Biochemist: The target is an RNA polymerase alpha subunit C-terminal domain-containing protein from Mucilaginibacter, possibly only one domain of it. Target sequence: MKNPEILSVPIHKLPVSRLFKQGSERLGFGTLQEILDETPGKLMKKENFNYVWFGELIDILTAEGLLHLLQPTQGNSRV
The binder is a nanobody of 120 residues, numbered sequentially along the chain. Starting binder sequence: EVQLVESGGGLVQAGGSLRLSCAASGFTFSLAFMYWYRQAPGKEREWVAAINDVGDIEYADSVKGRFTISRDNSKNTVYLQMNSLKPEDTAVYYCNVIFAGVGGGFENYWGQGTQVTVSS

Predicted starting complex, target first:
């Protein structure tokens, strides 16, 4: 069973880097669930998108066994 | 299979230099995001440097001006040139890669790490 409760925890309360907390705030996300509600293609095109932030997102989701919830777009996603 | 093999670590005096390499195979290197992280004893792993598929580069504040990340797509290798080393740089350095895998999901792989020790 995946741990869906972490997805609802405010990011500023998670044991994640300051860069991830700040990057999430600049992108307008308060929880991991809000991030997952975006497609990766739209996410990567946001004005404040940052590849270092994205790398940490992937690492967090991997550690929690939730990486599969980050679905690629159906179109021309770079990644 | 995906493989990441770090090399170039060792013991060096403060003020010295080392060049780390991460040789990669098993995925399309030119499309991957490549990262260096490090982990000192008793501390959390921290991001050091990143280079994306189009060559955009970012550094952690603690290493800006001293470390240079680069990639050579012809050799499937990412490098970390570390100059002006300090005892605080002592850590295991890890190569990390992220790319879109078969089946459409993202893949996240880590190398085994290479030890860098900076003596004062």
């Amino acid at each position: 069973m995946k741990n869906p409760e972490i997805l609802s925890v405010p990011i500023h309360k998670l044991p994640v880097s300051r860069l991830f907390k700040q990057g999430s705030e600049r992108l307008g996300f308060g929880t991991l669930q809000e991030i997952l509600d975006e497609t990766p293609g739209k996410l990567m095109k946001k004005e404040n998108f940052n590849y270092v932030w994205f790398g940490e997102l992937i690492d967090i989701l991997t550690a929690e066994g939730l990486l599969h919830l980050l679905q690629p777009t159906q179109g021309n996603s770079r990644v | 299979e995906v493989q990441l093999v770090e090399s170039g670590g060792g013991l060096v005096q403060a003020g010295g230099s080392l060049r780390l390499s991460c040789a990669a195979s098993g995925f399309t290197f030119s499309l991957a995001f490549m990262y260096w992280y490090r982990q000192a004893p008793g501390k959390e792993r921290e991001w050091v440097a990143a280079i994306n598929d189009v060559g955009d580069i970012e550094y952690a504040d603690s290493v800006k001006g001293r470390f240079t990340i680069s990639r050579d797509n012809s050799k499937n290798t990412v490098y970390l040139q570390m100059n002006s080393l300090k005892p605080e740089d002592t850590a295991v350095y890890y190569c990390n890669v992220i790319f879109a895998g078969v089946g459409g999901g993202f893949e996240n792989y880590w190398g085994q790490g290479t030890q860098v020790t900076v003596s004062s």
Where on the target are we looking?

Structural biologist: At a mostly helical patch: Pro40, Met44, Tyr51, Val52, Phe54, Gly55, Glu56, Ile58, Asp59, Thr62 and Leu67, bordered by loop residues Asn50, Leu70, Gln71, Pro72 and Thr73. It offers greasy and aromatic surface, with a few polar groups and exposed backbone. Every structure and every binding effect we discuss is a computer prediction; none comes from an experiment, so real binding is unknown. The starting design, our first baseline, has no reliable predicted placement on the target.

Biochemist: I'm planning to introduce Tyr35Thr in CDR1 and Asn52Glu in CDR2. What happens to binding?

Structural biologist: Predicted binding decreases, so the baseline stays. Neither version is placed reliably, so contacts can't explain the drop. Threonine does give up tyrosine's large aromatic ring, which may matter, but glutamate's new charge arrives at the same time.

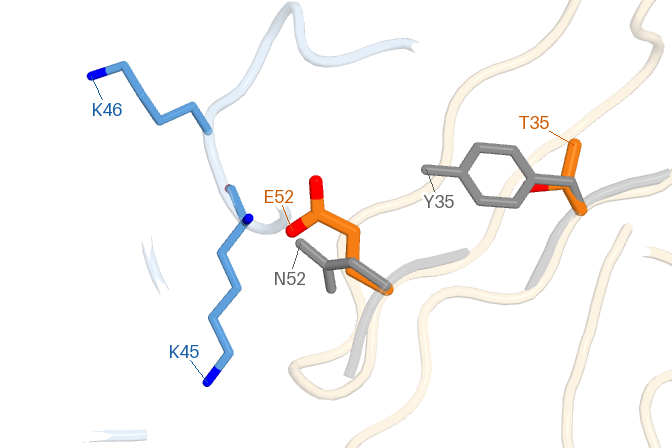
Close-up of Tyr35Thr and Asn52Glu, old side chains gray, new ones orange and target residues Lys45 and Lys46 blue, with the old binder laid onto the new pose. Each close-up shows one of several predicted models, with close polar atoms joined by dashes; the description keeps to bonds found in a majority of the models.

Biochemist: Is it true, as my colleague thinks, that the variant with Phe33Tyr in CDR1 and Glu58Tyr in CDR2 binds more poorly than the baseline?

Structural biologist: Yes, your colleague's view matches the prediction, and the baseline is kept. The first mutation adds a hydroxyl to an aromatic ring; the second trades an acid for a bulky aromatic. Losing the negative charge at 58 could hurt, but without a dependable pose the two effects can't be separated.

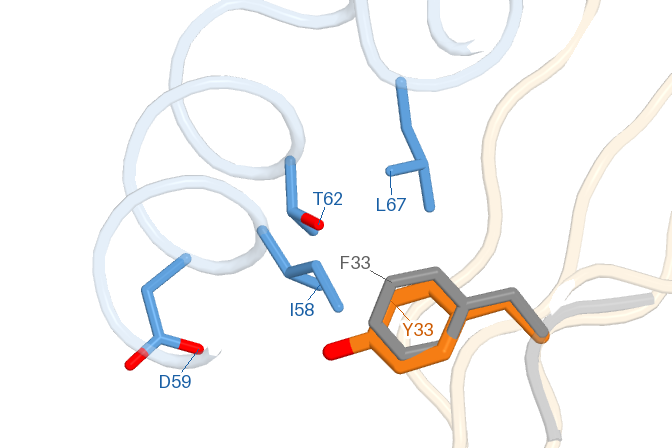
Close-up of Phe33Tyr, with target residues Ile58, Asp59, Thr62 and Leu67, the old binder laid onto the new pose.

Biochemist: Would Asn52Gly in CDR2, together with Phe99His in CDR3, strengthen the grip on the target?

Structural biologist: No, the predicted grip weakens, and we stay with the baseline. Glycine removes the side chain at 52, while histidine is a smaller, more polar ring than phenylalanine. Lost side-chain surface is a reasonable suspicion, though no trustworthy contacts back it up.

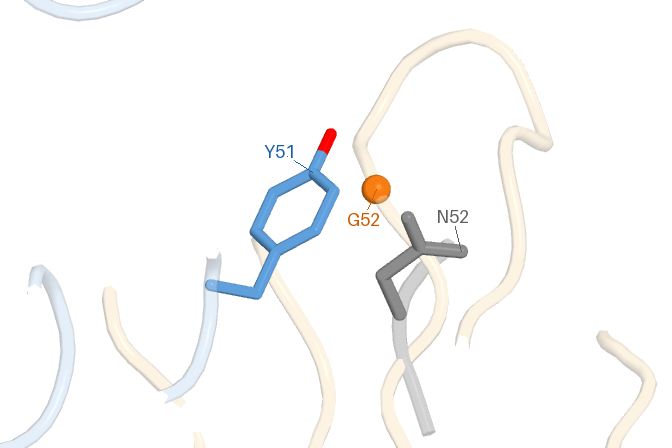
Close-up of Asn52Gly, with target residue Tyr51.

Biochemist: What's the binding outcome of Asn52Asp in CDR2 with Gly105Ile in CDR3?

Structural biologist: A predicted reduction; the baseline is unchanged. Aspartate is close to asparagine in size but carries a negative charge, and isoleucine puts a branched, greasy side chain where glycine had none. The uncertain pose doesn't show which change matters.

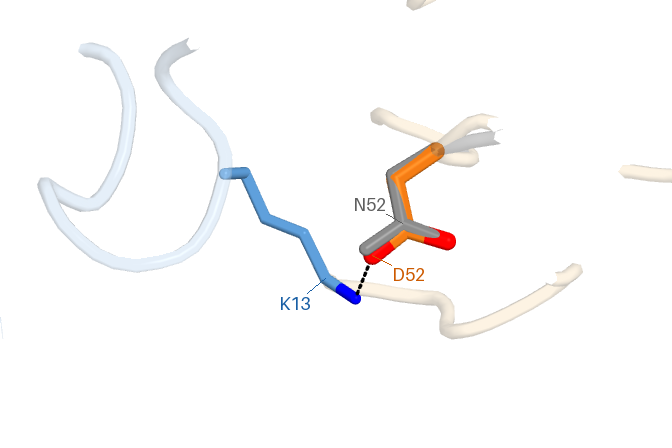
Close-up of Asn52Asp, with target residue Lys13, the old binder laid onto the new pose.

Biochemist: I'm planning to introduce Asn52Ser alone. What happens to binding?

Structural biologist: Binding is predicted to decrease, and the baseline holds. Here a single mutation carries the whole effect. Serine is still polar but shorter, so it may reach less well than asparagine in this design; the unsettled pose can't confirm that.

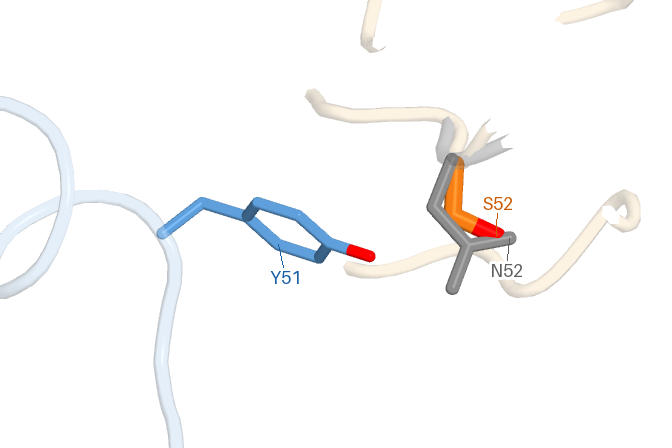
Close-up of Asn52Ser, with target residue Tyr51, the old binder laid onto the new pose.

Biochemist: Is my colleague right that the design with Ala100Gly and Phe106Tyr, both in CDR3, binds more poorly than the baseline?

Structural biologist: Yes, that is the prediction, so neither mutation is carried forward. Glycine trims a methyl group and may loosen the loop, while tyrosine keeps the ring at 106 but adds a polar hydroxyl. No dependable contacts tell us which one costs more.

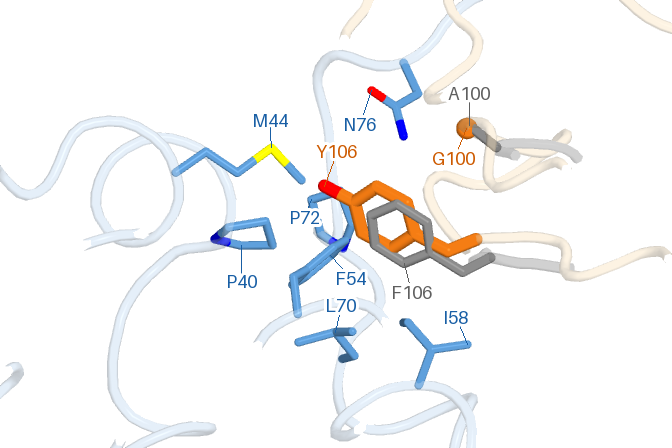
Close-up of Phe106Tyr and Ala100Gly, with target residues Pro40, Met44, Phe54, Ile58, Leu70, Pro72 and Asn76.

Biochemist: Would four mutations together strengthen the grip: Phe33Trp in CDR1, Val54Glu in CDR2, and Ile98Met and Gly105Ser in CDR3?

Structural biologist: No, the grip is predicted to weaken, and the baseline remains. Tryptophan enlarges the ring at 33, glutamate replaces a greasy side chain with a charged one, methionine is more flexible than isoleucine, and serine adds a small polar group. With four changes and no firm pose, the cause stays open.

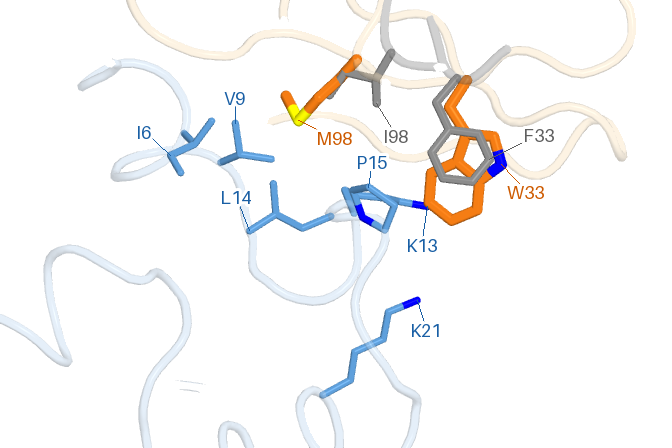
Close-up of Phe33Trp and Ile98Met, with target residues Ile6, Val9, Lys13, Leu14, Pro15 and Lys21, the old binder laid onto the new pose.

Biochemist: What's the binding outcome of Ala100Gln in CDR3?

Structural biologist: A predicted improvement, and Gln100 joins the baseline. The gain belongs to this mutation alone. Glutamine is longer and polar, with more reach than alanine, yet it shows no lasting contact with the target here, so the contacts leave the gain unexplained.

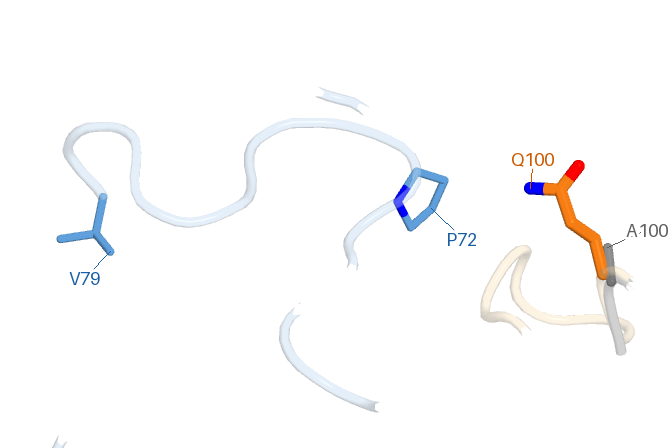
Close-up of Ala100Gln, with target residues Pro72 and Val79.

Biochemist: I'm planning to introduce Ala50Asp in CDR2. What happens to binding?

Structural biologist: Predicted binding falls sharply, and the baseline keeps Ala50. That alanine only grazes target Val52; with aspartate, the reliable pose disappears. Placing a charge beside a greasy residue may be costly in this particular design.

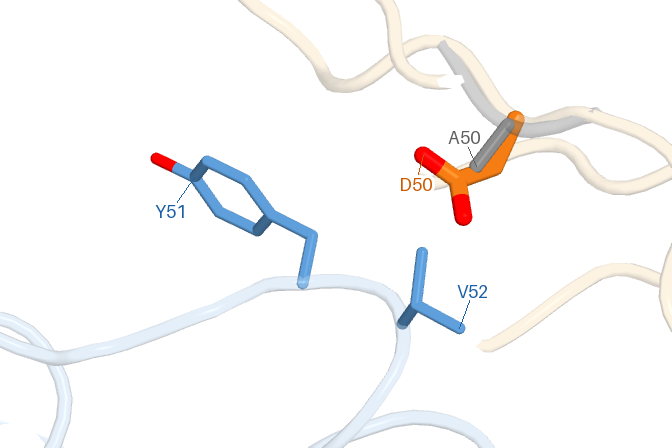
Close-up of Ala50Asp, with target residues Tyr51 and Val52, the variant laid onto the earlier design's pose.

Biochemist: Is it true, as my colleague thinks, that Leu31Glu in CDR1, Asn52Ser and Ile57Thr in CDR2, and Phe106Trp in CDR3 together bind more poorly than the baseline?

Structural biologist: No, the set is predicted to bind more strongly, and all four mutations are carried forward. Phe106 already sits against target Pro40, Met44, Phe54, Ile58 and Leu70. Trp106 gives up Met44 but adds Leu67, and its side chain hydrogen-bonds to the backbone of Gln71. Its larger aromatic surface, with a polar NH, plausibly suits this mixed pocket. Gln100 now meets Pro72 and the backbone of Thr73. Ser52 loses asparagine's hydrogen bond to Tyr51 but still touches it; positions 31 and 57 make no steady contact. The gain belongs to the set.

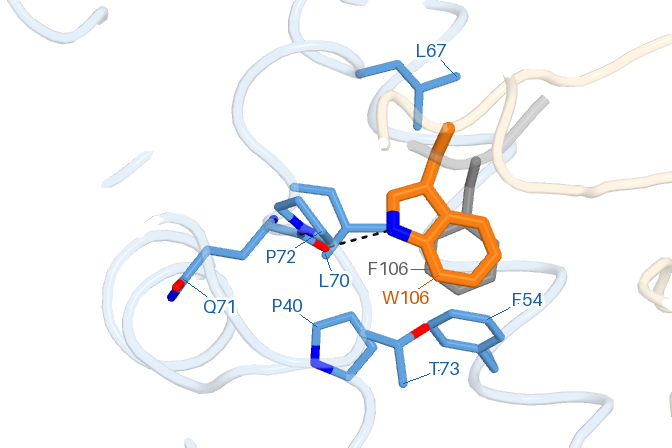
Close-up of Phe106Trp, with target residues Pro40, Phe54, Leu67, Leu70, Gln71, Pro72 and Thr73.

Biochemist: Would Tyr35Leu in CDR1 with Ser52Thr in CDR2 strengthen how the binder holds on?

Structural biologist: No, the hold is predicted to weaken greatly, and the baseline is retained. Tyr35 lies against target Tyr51 and Gly55, and its side chain hydrogen-bonds to the backbone of both. Leucine cannot make those hydrogen bonds, a likely part of the loss. Ser52 touches Tyr51 too, and the variant has no reliable pose, so threonine's share is unclear.

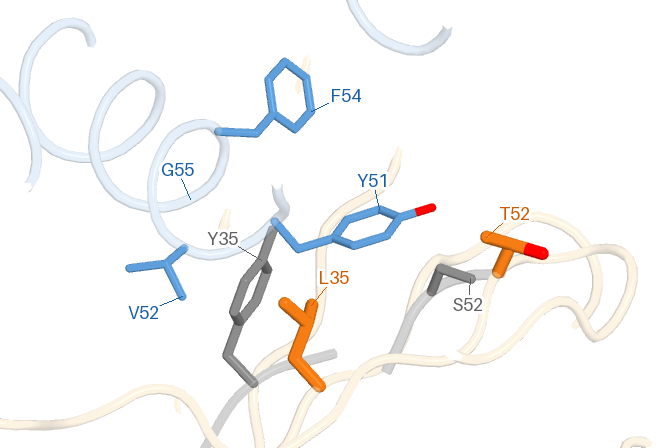
Close-up of Tyr35Leu and Ser52Thr, with target residues Tyr51, Val52, Phe54 and Gly55.

Biochemist: What's the binding outcome of Met34Leu in CDR1 and Ser52Pro in CDR2?

Structural biologist: An improvement, by prediction, so both enter the baseline. Pro52 keeps the contact with target Tyr51, and its compact, greasy ring may suit that aromatic neighbour. Position 34 doesn't reach the target before or after. Elsewhere, Glu58 gains a hydrogen bond to the backbone of Val52, while Ile98 trades Phe54 for Gly55. The two mutations share the credit.

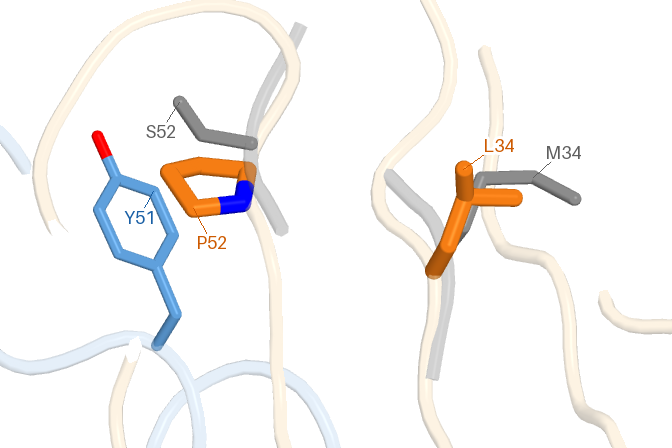
Close-up of Ser52Pro and Met34Leu, with target residue Tyr51.

Biochemist: I'm planning to introduce Tyr35Val in CDR1 and Asp56Glu in CDR2. What happens to binding?

Structural biologist: It is predicted to drop steeply, and the baseline stands. Valine has neither the ring nor the hydroxyl with which Tyr35 engages Tyr51 and Gly55, which probably contributes. Asp56 makes no steady contact beforehand, and glutamate keeps its charge. Still, the dependable pose is gone and the mutations were not separated.

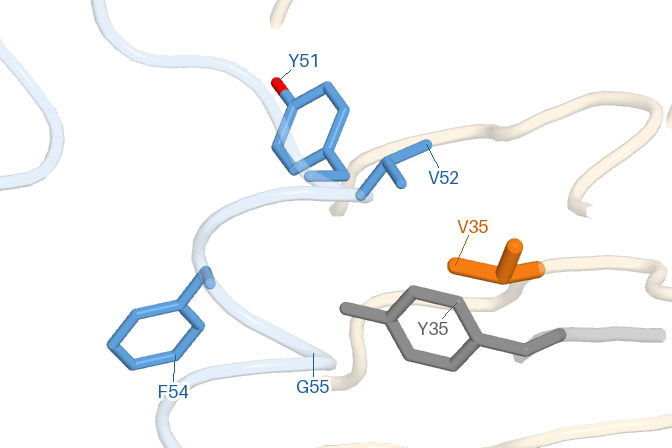
Close-up of Tyr35Val, with target residues Tyr51, Val52, Phe54 and Gly55.

Biochemist: Does my colleague have it right that Phe33Leu in CDR1 with Ala50Val in CDR2 binds more poorly than the baseline?

Structural biologist: No, this pair is predicted to bind more strongly and becomes part of the baseline. Leu33 lets go of Met44 but stays against target Tyr51 and Phe54. Val50, bulkier than alanine, now rests firmly on Tyr51, which may help. Against that, Glu58 loses its contacts with Asn50 and Tyr51, so the contact changes only partly account for the gain.

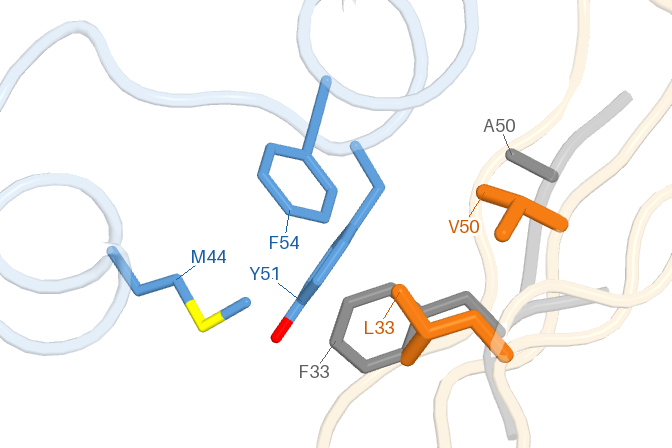
Close-up of Phe33Leu and Ala50Val, with target residues Met44, Tyr51 and Phe54.

Biochemist: Would Leu33Ile and Tyr35Val in CDR1, plus Gly104Leu and Trp106Met in CDR3, strengthen the grip?

Structural biologist: No, a much weaker grip is predicted, and the baseline is untouched. The set removes two aromatic side chains that also hydrogen-bond: Tyr35, at Tyr51 and Gly55, and Trp106, at Pro40, Phe54, Leu67, Leu70 and the backbone of Gln71. Losing both is a plausible cause. Leu33 also touches Tyr51 and Phe54, Gly104 merely skims Pro72, and the individual costs can't be divided.

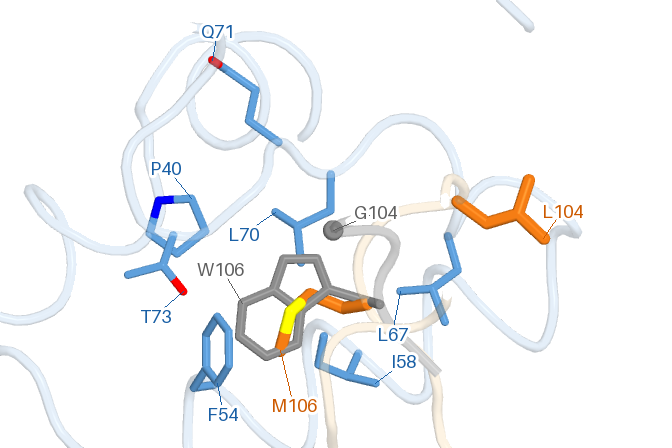
Close-up of Trp106Met and Gly104Leu, with target residues Pro40, Phe54, Ile58, Leu67, Leu70, Gln71 and Thr73, the variant laid onto the earlier design's pose.

Biochemist: What's the binding outcome of Tyr35Leu in CDR1, Val50Ala in CDR2, and Ile98Val and Glu107Tyr in CDR3?

Structural biologist: A large predicted reduction, leaving the baseline as it is. Leucine again forfeits the hydrogen bonds of Tyr35. Alanine and valine also shorten the greasy side chains that meet Tyr51 and Ile58, respectively, while Glu107 has only a marginal contact with Leu67. Less surface and fewer polar contacts could both contribute, but no firm pose remains to apportion the loss.

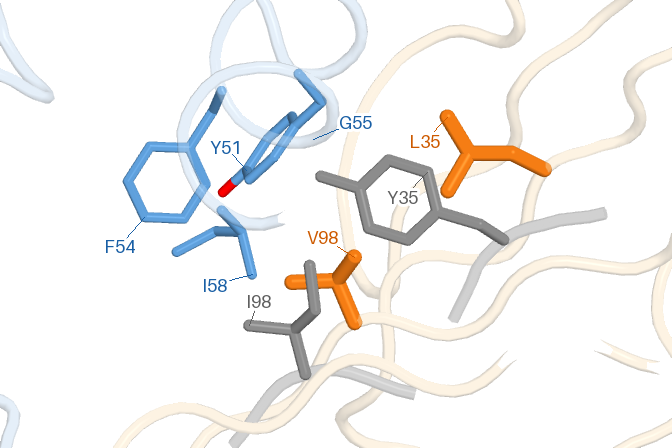
Close-up of Tyr35Leu and Ile98Val, with target residues Tyr51, Phe54, Gly55 and Ile58.

Biochemist: I'm planning to introduce Trp106Met and Asn108Met, both in CDR3. What happens to binding?

Structural biologist: Binding is predicted to decrease greatly, so the baseline keeps both residues. This time a pose survives, but shifted. Met106 touches Pro40, Met44, Leu70 and Pro72, and its backbone hydrogen-bonds with that of Thr73; contacts with Phe54, Leu67 and the Gln71 backbone vanish. Met108 stays on Ile58 but loses asparagine's hydrogen bond to Thr62. Tyr35 moves from Tyr51 to Phe54, and Gln100 loses its hydrogen bond to Thr73. Greasy methionine apparently can't replace this mix of aromatic and polar contacts.

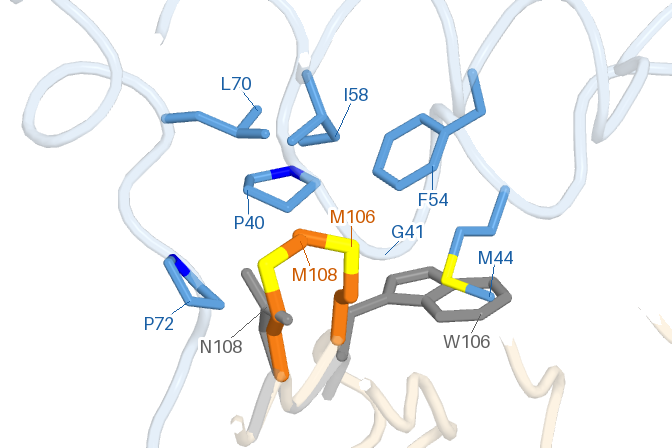
Close-up of Trp106Met and Asn108Met, with target residues Pro40, Gly41, Met44, Phe54, Ile58, Leu70 and Pro72, the old binder laid onto the new pose.

Biochemist: Is it true, as my colleague thinks, that Val50Asp in CDR2 with Gly105Arg in CDR3 binds more poorly than the baseline?

Structural biologist: No, stronger binding is predicted, and both mutations are carried forward. Asp50 has only slight contact with Tyr51 and Val52, less than valine had, and Arg105 has no steady contact. Glu58, however, regains Tyr51 and hydrogen-bonds to the backbone of Tyr51 and Val52, which may offset the loss. Aspartate failed at 50 in an earlier baseline, so its effect seems to depend on the surroundings; Arg105's share is unknown.

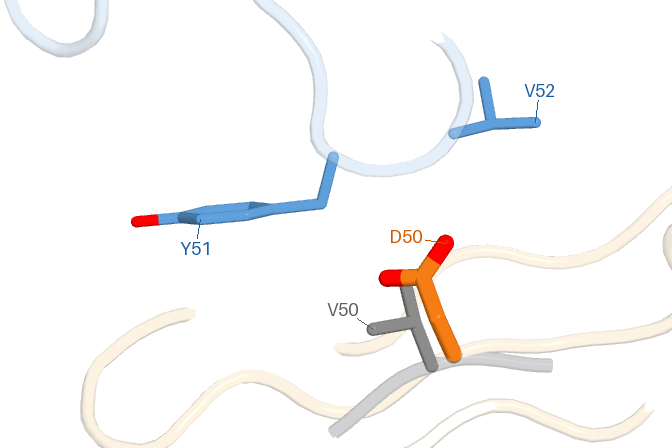
Close-up of Val50Asp, with target residues Tyr51 and Val52.

Biochemist: Would Leu33Met in CDR1 with Gly103Pro in CDR3 strengthen the binder's grip?

Structural biologist: No, it is predicted to weaken the grip severely, and the baseline stays. Leu33 rests on Tyr51 and Phe54, while Gly103 just brushes Pro72. Proline is much more rigid than glycine and may disturb the loop, but methionine changes at the same time and the reliable pose is lost.

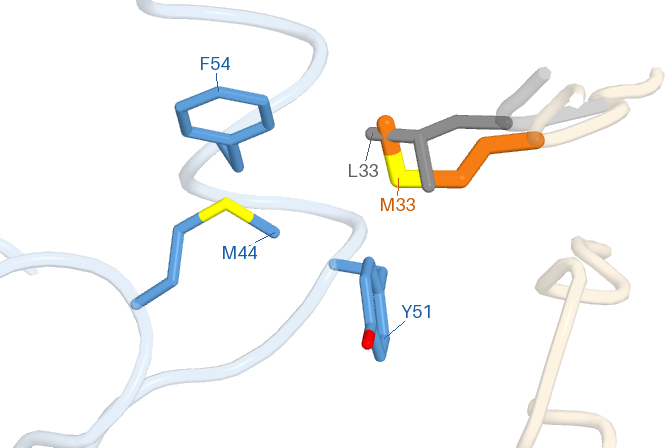
Close-up of Leu33Met, with target residues Met44, Tyr51 and Phe54.

Biochemist: Which design stands as the overall best?

Structural biologist: The baseline carrying Val50Asp and Gly105Arg, predicted to bind far better than the start, with a confident pose. Final binder sequence: EVQLVESGGGLVQAGGSLRLSCAASGFTFSEALLYWYRQAPGKEREWVADIPDVGDTEYADSVKGRFTISRDNSKNTVYLQMNSLKPEDTAVYYCNVIFQGVGGRWENYWGQGTQVTVSS

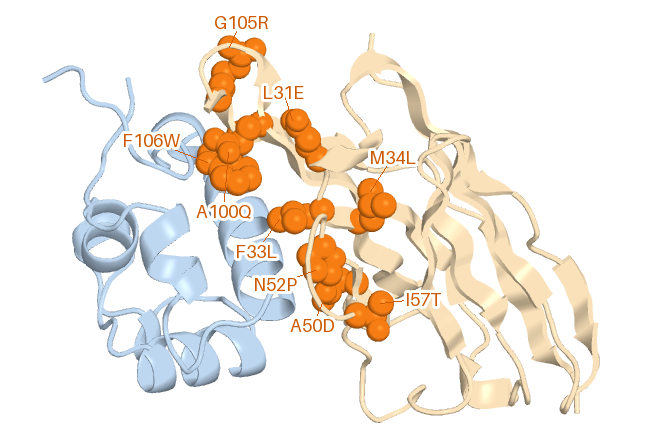
The whole final complex, target pale blue and binder pale orange, with the side chains that differ from the start as orange spheres.

Biochemist: So what does this target want from a binder?

Structural biologist: The predictions favor a large aromatic at 106 that can also hydrogen-bond: tryptophan fills the pocket lined by Pro40, Phe54, Ile58, Leu67 and Leu70 and reaches the Gln71 backbone. Both sets with methionine there fare much worse. They also favor tyrosine at 35, against Tyr51 and Gly55; every set replacing it loses, though never in isolation.

Around those anchors, compact greasy residues suit the modelled surface: Leu33 on Tyr51 and Phe54, Pro52 on Tyr51, Ile98 on Ile58. Polar groups serve the edges: Glu58 at the Tyr51 and Val52 backbone, Gln100 at Thr73, Asn108 at Thr62. In the framework, Arg45 forms a salt bridge with Asp59, and Trp47 covers Val52.

What to avoid, by prediction, is stripping the aromatic and hydrogen-bonding groups from 35 and 106, or swapping Asn108 for a purely greasy side chain. Changing the glycines at 103 and 104 looks risky, though both were tested only within losing sets. Positions 50 and 52 need retesting as the design evolves: aspartate at 50 and serine at 52 each lose alone, then appear in improved sets. Only the single mutations give clean lessons; the rest are lessons about combinations.